# Nanobody substitutions against a DUF1508 domain-containing protein

Our target is a DUF1508 domain-containing protein from Cyanobacteriota.

Target sequence: MRAPAAERYVLRENCTGSYLSLNHQTQSIEGVSSVEAAWNYHSHEGAVNHALLIGQTHGETPDVVKLA

Starting nanobody: QWQLVESGGGLVQAGGSLRLSCTASGFDILLFLMGWYRQTAGNEREWVAFIDSDGITKYADSVKGRFTISRDNAKNTVYLQMNSLKPEDTAVYYCAAILHIRFRGRTSRVTYWGQGTPVTVSS

A model of the two together, with the target as the first chain:
């Protein structure tokens, strides 16, 4: 059983509540409605850094949400 | 802080091989389209190879069959194995991390570049 206790973080766009995931077909970050479909980060620092980059690039910084 | 650092460039004879490395710090390479570009003096950067988060690879026609992009997620590192090198492969090679965002009807793209590692292939 691998990393079952590892902390997981997702990004959530605060205006809509959509989670962010990578669409492999378009190679783009897109909104998804389900937390299960969201891209998982395994460190807080990684999640924060990526959220800030998205904010710089796209104009709105998503929230970092820790999953239980 | 956020960085991409390339290494492994140098001088090599035609027909030889080199392996370039690109190590990321401050972010997880799995979240990005990772790629290699190259540039000769007076020209735009030319795309060489991509690897996506699923490990799907794509190559420019000029390098197909000779170059292989790969990654080691534990080391947060992307590699470019360059075989059967030719003088026309001489360039500065740049690692790129590409974020393409399609969200709320808008599209944004950012490319983060390393410093470059020079490769010279002598005949």

Every structure and binding effect here is a computed prediction, which only experiments could confirm.

## The CDR1 and CDR3 loops

We begin with L31H in the binder's CDR1, numbering residues sequentially along each chain. The starting design is our reference, and it cannot be placed reliably on the target, so we cannot say what L31 touches. The variant ranks worse. Its placement is also uncertain, leaving no contacts to explain the result, and we keep leucine.

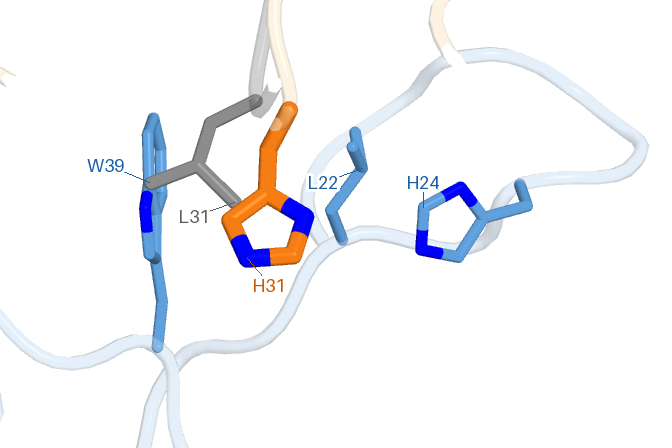
L31H near target L22, H24 and W39, with the old binder laid onto the new pose, the old side chain in gray, the new in orange and target residues in blue. Dashes in these pictures mark polar contacts in a single prediction; the text goes by what most predictions agree on, which may be fewer bonds.

Now move to CDR3, where L99F exchanges a leucine with unknown partners for an aromatic ring. This substitution is expected to reduce affinity. The binding geometry remains unresolved, so all we can infer is that extra hydrophobic bulk here is no help by itself.

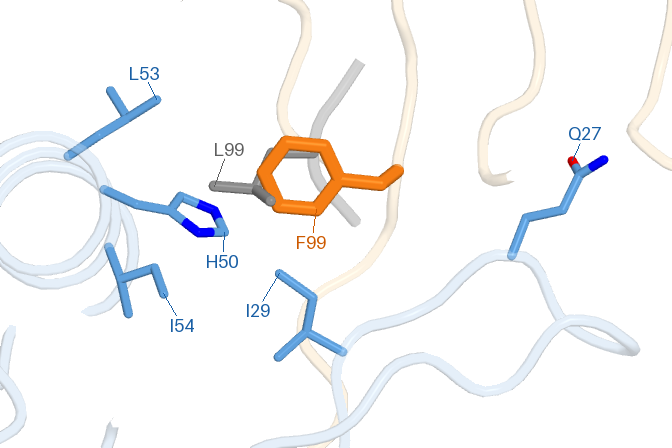
Binder L99F with target Q27, I29, H50, L53 and I54.

Further along the loop, R102T replaces a long, positively charged side chain, whose contacts are undefined, with a short polar one. It ranks below the reference. Without a trustworthy pose we cannot tell whether charge or length matters, and arginine stays.

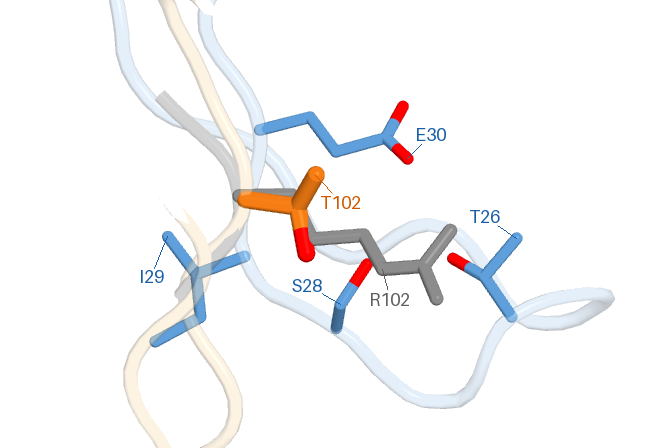
Binder R102T beside target T26, S28, I29 and E30.

What about S108I, also in CDR3? A small hydroxyl-bearing residue with no assignable contacts becomes a branched hydrocarbon. Predicted affinity falls, and the model again offers no dependable structure to tell us why.

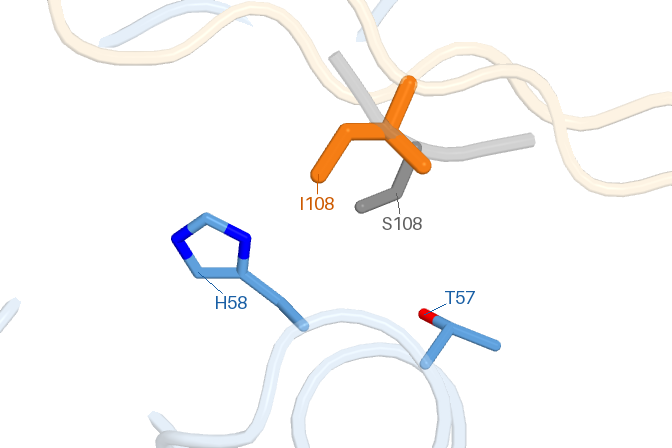
Binder S108I near target T57 and H58.

The next trial pairs L33P in CDR1 with S108Y in CDR3, and neither original residue has known partners. Together they rank worse. Proline restricts the backbone and tyrosine adds bulk, but with the complex still uncertain we cannot assign the loss to either. Both are set aside.

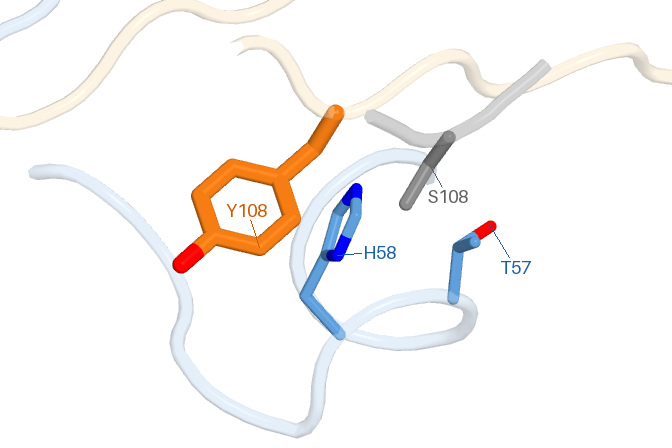
The binder's S108Y substitution with target T57 and H58.

At binder position 101, I101W puts the largest aromatic side chain in place of an isoleucine whose surroundings are unresolved. The design ranks worse than the reference. Tryptophan has no reliable contacts to interpret, so we still hold the starting sequence.

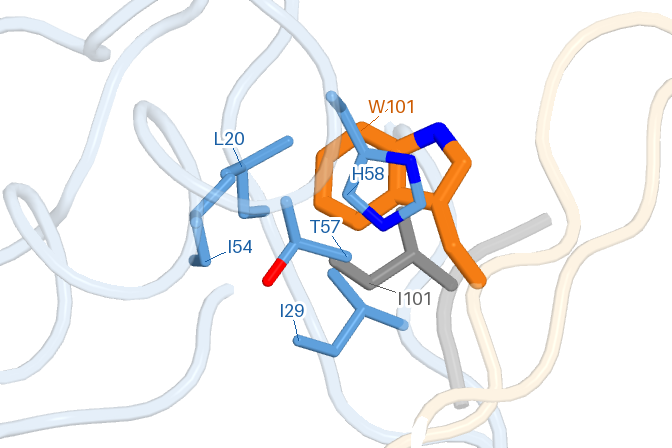
Binder I101W among target L20, I29, I54, T57 and H58.

I101V takes that same isoleucine and shortens it by one carbon. This is expected to enhance affinity, and the variant becomes the reference. We now have a credible pose, with binder V101 resting against I54 and H58 on the target's helix. Since valine ranks above isoleucine and tryptophan below it, a reasonable inference is that space here is limited.

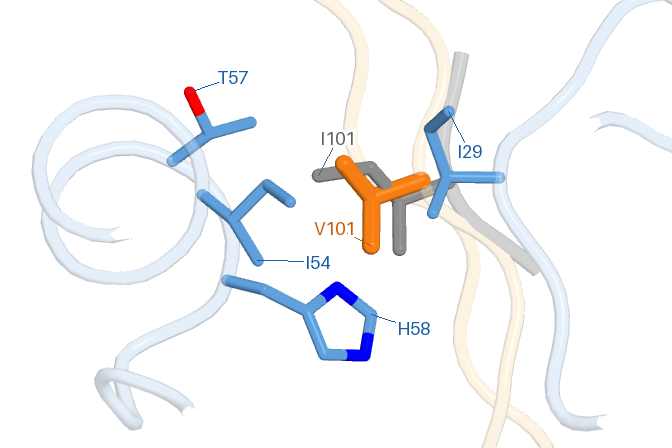
Binder I101V with target I29, I54, T57 and H58.

Back in CDR1, consider D28Y. The aspartate forms a salt bridge with target R2, and its backbone hydrogen bonds to target H50. With tyrosine, the design ranks far worse, and its position on the target becomes uncertain again. Losing the charge pair could be responsible, as could the bulk of the ring. We retain D28.

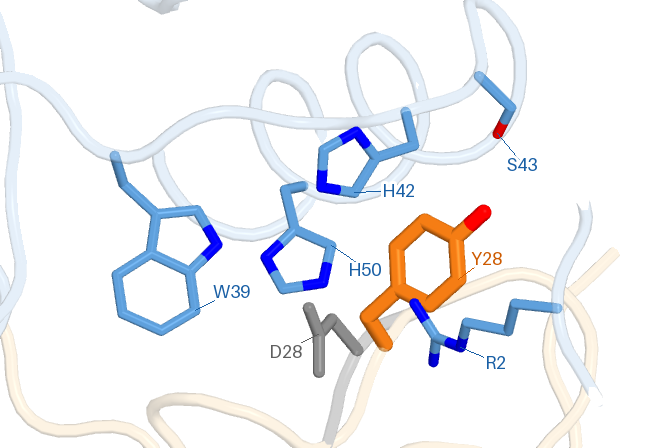
Binder D28Y, laid onto the earlier design's pose, with target R2, W39, H42, S43 and H50.

## CDR3 along the target's strand and helix

Take H100T next. Binder H100 lies against target S28, while its backbone hydrogen bonds to the backbone of target I29. The modelled interface improves, and we carry threonine forward. T100 preserves both interactions, although hydrogen bonds from binder D28 to target H50 and from binder S108 to the target's T57 backbone disappear. The contacts alone do not explain the gain. Threonine favors extended backbones, so it may suit a segment that pairs with a target strand.

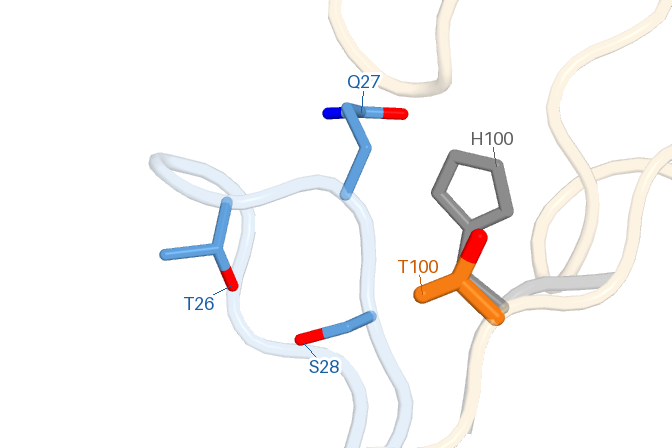
Binder H100T alongside target T26, Q27 and S28.

Staying here, T100F places a phenyl ring where threonine meets target S28 and pairs with target I29. Predicted affinity drops sharply, and the model no longer settles on a pose. Both histidine and phenylalanine thus rank below threonine, which suggests a preference for a compact, beta-branched side chain. T100 stays.

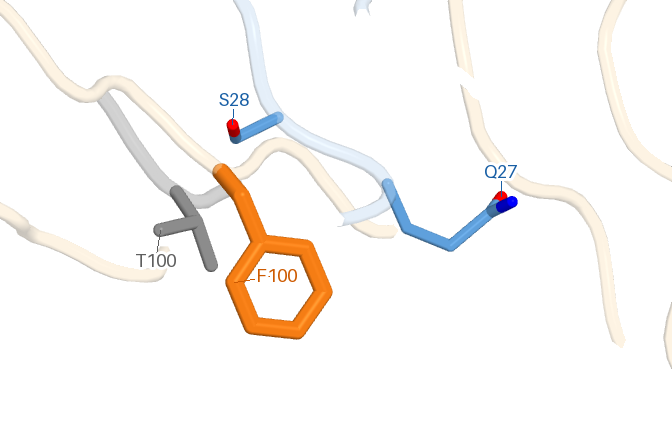
Binder T100F next to target Q27 and S28.

Now two binder arginines change together, through R104N and R106V. R104 makes a salt bridge with target E60, while R106 leans on target H58 and hydrogen bonds to its backbone. The modelled interface deteriorates markedly. N104 finds no consistent partner, and V106 still touches H58 but lacks the hydrogen bond. Packing against target T57 also passes from binder L99 to V101. The lost polar interactions are a likely cause, though this trial cannot separate the substitutions, and we keep both arginines.

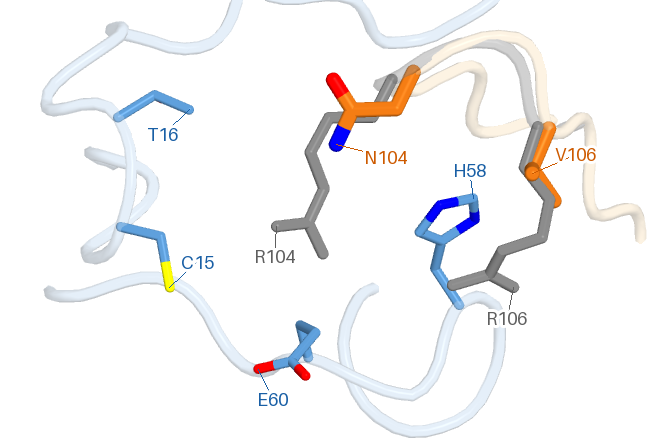
Binder R104N and R106V with target C15, T16, H58 and E60.

Nearby, binder F103 contacts target E13 and H58, and F103L trades its ring for a branched aliphatic chain. The variant ranks better and takes over as the reference. L103 keeps those partners, reaches target L20 and E30, and makes a backbone hydrogen bond to H58. Binder R104 gains a salt bridge with target E13, and binder S108 regains its bond to the target's T57 backbone. Leucine's shape probably lets the loop sit more snugly.

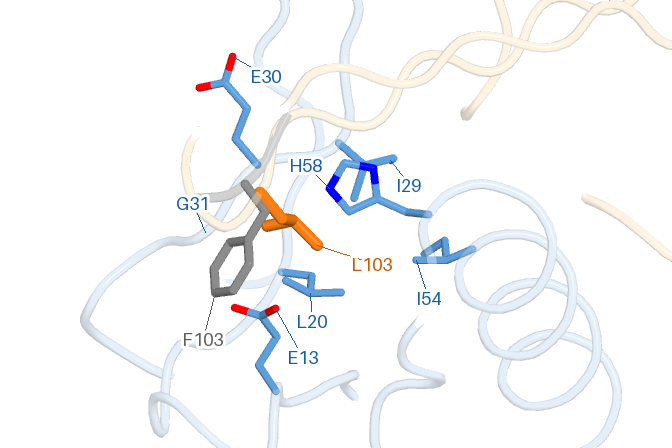
Binder F103L among target E13, L20, I29, E30, G31, I54 and H58.

We return to binder position 102 with R102V. In the current reference, arginine touches target S28 and E30, forms a salt bridge with E30, and pairs backbone to backbone with I29. The ranking is essentially unchanged, so the reference stands. Valine retains only the backbone bond. Elsewhere, binder L31 gains contact with target I29 and binder F32 gains a backbone hydrogen bond to target Q27, while binder D52 loses its contact with Q27. These shifts may offset one another. The salt bridge looks dispensable here, but threonine's poorer showing in the starting design warns us that tolerance may depend on the replacement or the surrounding sequence.

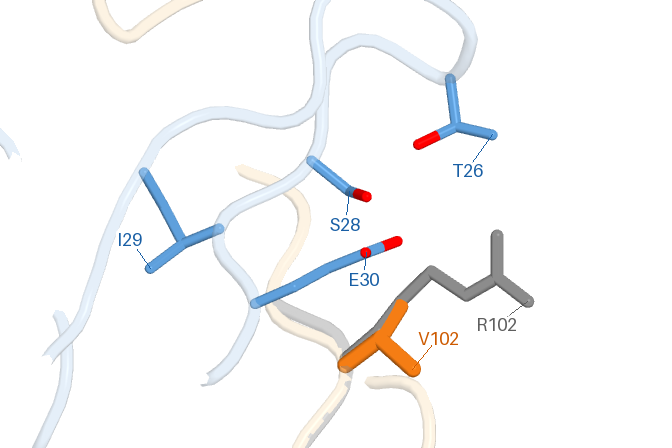
Binder R102V beside target T26, S28, I29 and E30.

## CDR2, CDR1 and the base of CDR3

In CDR2, D54L replaces an aspartate that both touches and hydrogen bonds to target H24. The substitution is expected to enhance affinity, and it joins the reference. Leucine stays against H24 without the hydrogen bond, and the salt bridge from binder R104 to target E13 drops out. Why might that trade pay? A histidine ring offers a flat face for packing, and leucine may cover it without the cost of stripping water from a charge.

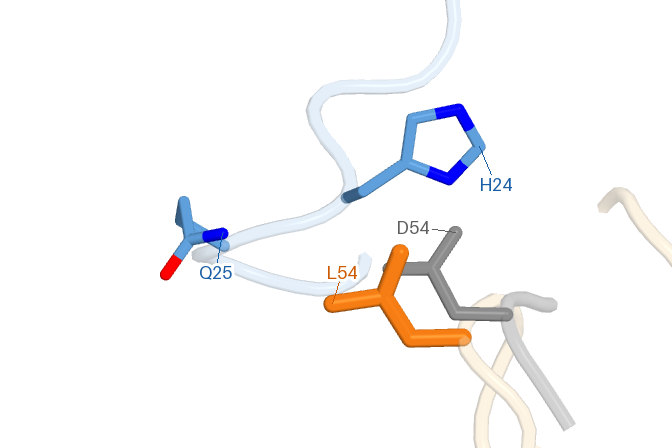
Binder D54L with target H24 and Q25.

Next comes L31Y in CDR1, where leucine now nestles against the rings of target W39, Y41 and H50. The result ranks worse. Tyrosine meets the same residues, but binder G26 loses its backbone hydrogen bond to target N49, and binder S53 loses its bonds to target Q27. New interactions link binder F32, D52 and R104 to target L53, Q27 and E13, respectively, yet apparently fail to compensate. Histidine also ranks worse here, so a rigid, polar ring may fit this patch less well than the leucine we keep.

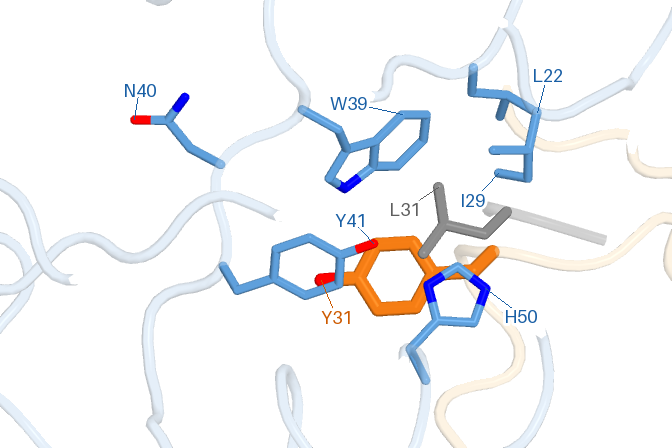
Binder L31Y among target L22, I29, W39, N40, Y41 and H50.

Another trial combines D52N in CDR2 with V110S in CDR3. Beforehand, D52 sits against target Q27 and V110 against target T57. The modelled interface improves, and both substitutions go forward. N52 only grazes target H24 and Q27, whereas S110 keeps the T57 contact and adds a hydrogen bond to it. The backbones of binder L30 and F32 now bond to target Q27, and F32 reaches target L53, though binder S108 gives up its bond to the T57 backbone. The new hydroxyl may help, as may removing a charge beside Q27, but neither substitution is tested alone.

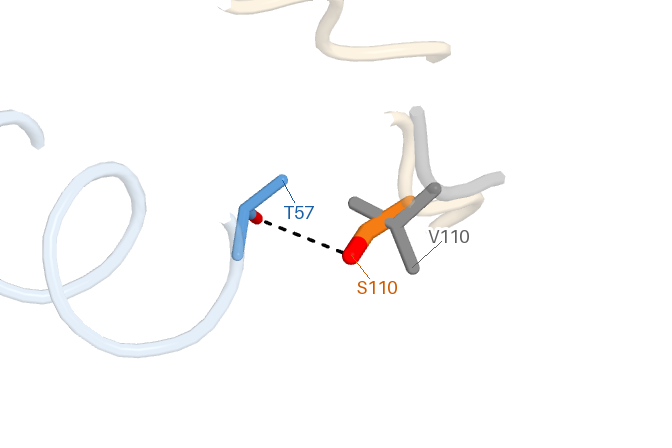
The binder's V110S substitution next to target T57.

Now consider S53Y in CDR2. The serine hydrogen bonds to target H24 and Q27, and also holds Q27 through its backbone. Predicted affinity stays about level, so we keep the reference. Tyrosine preserves the backbone bond and exchanges the side-chain bonds for packing against target L22, H24 and W39. The two arrangements seem to be of similar value.

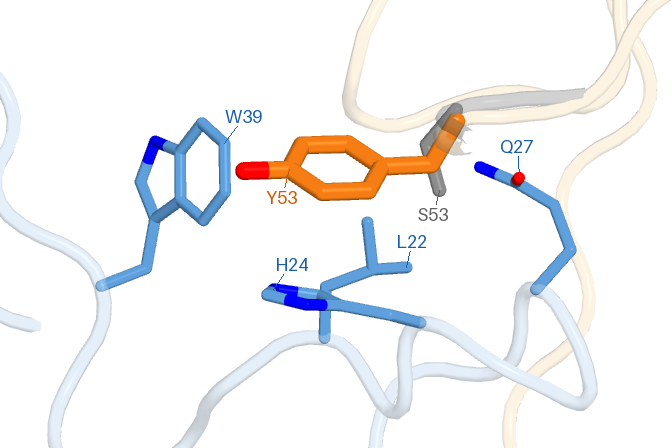
Binder S53Y with target L22, H24, Q27 and W39.

## The interface as a whole

The best design of the series carries D52N, D54L, H100T, I101V, F103L and V110S. It ranks far better than the start, and its interface is predicted with confidence.

Final nanobody: QWQLVESGGGLVQAGGSLRLSCTASGFDILLFLMGWYRQTAGNEREWVAFINSLGITKYADSVKGRFTISRDNAKNTVYLQMNSLKPEDTAVYYCAAILTVRLRGRTSRSTYWGQGTPVTVSS

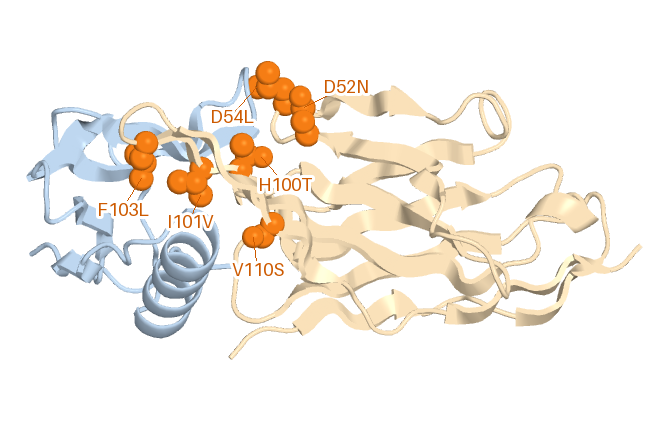
The whole final complex, with the target in pale blue, the binder in pale orange and side chains that differ from the start as orange spheres.

So what does this target want? The predictions favor a CDR3 that pairs with the target's I29 backbone through binder positions 100 and 102, with compact threonine at 100. They favor modest aliphatic side chains at binder L99, V101 and L103, which together cover target L53, I54, T57 and H58 on the helix and reach L20 on a strand.

Polar contacts surround that core. In the final model, binder R104 bridges to target E60 and once more to E13, while binder R106 and S108 hydrogen bond to target H58, and binder S110 and Y112 to target T57. In the binder's other loops, the predictions favor leucine at 31 against target W39, Y41 and H50, and leucine at 54 against target H24. Binder position 53 accepts serine or tyrosine, and 102 accepts arginine or valine.

The predictions argue against replacing R104 and R106 together, and against isoleucine at binder position 108. Above all, they discourage aromatic bulk at binder positions 28, 31, 99, 100, 101 and 103, although several of those comparisons lack a reliable pose. Along this target's strand and helix, they favor side chains small enough to let the binder's backbone make its own hydrogen bonds.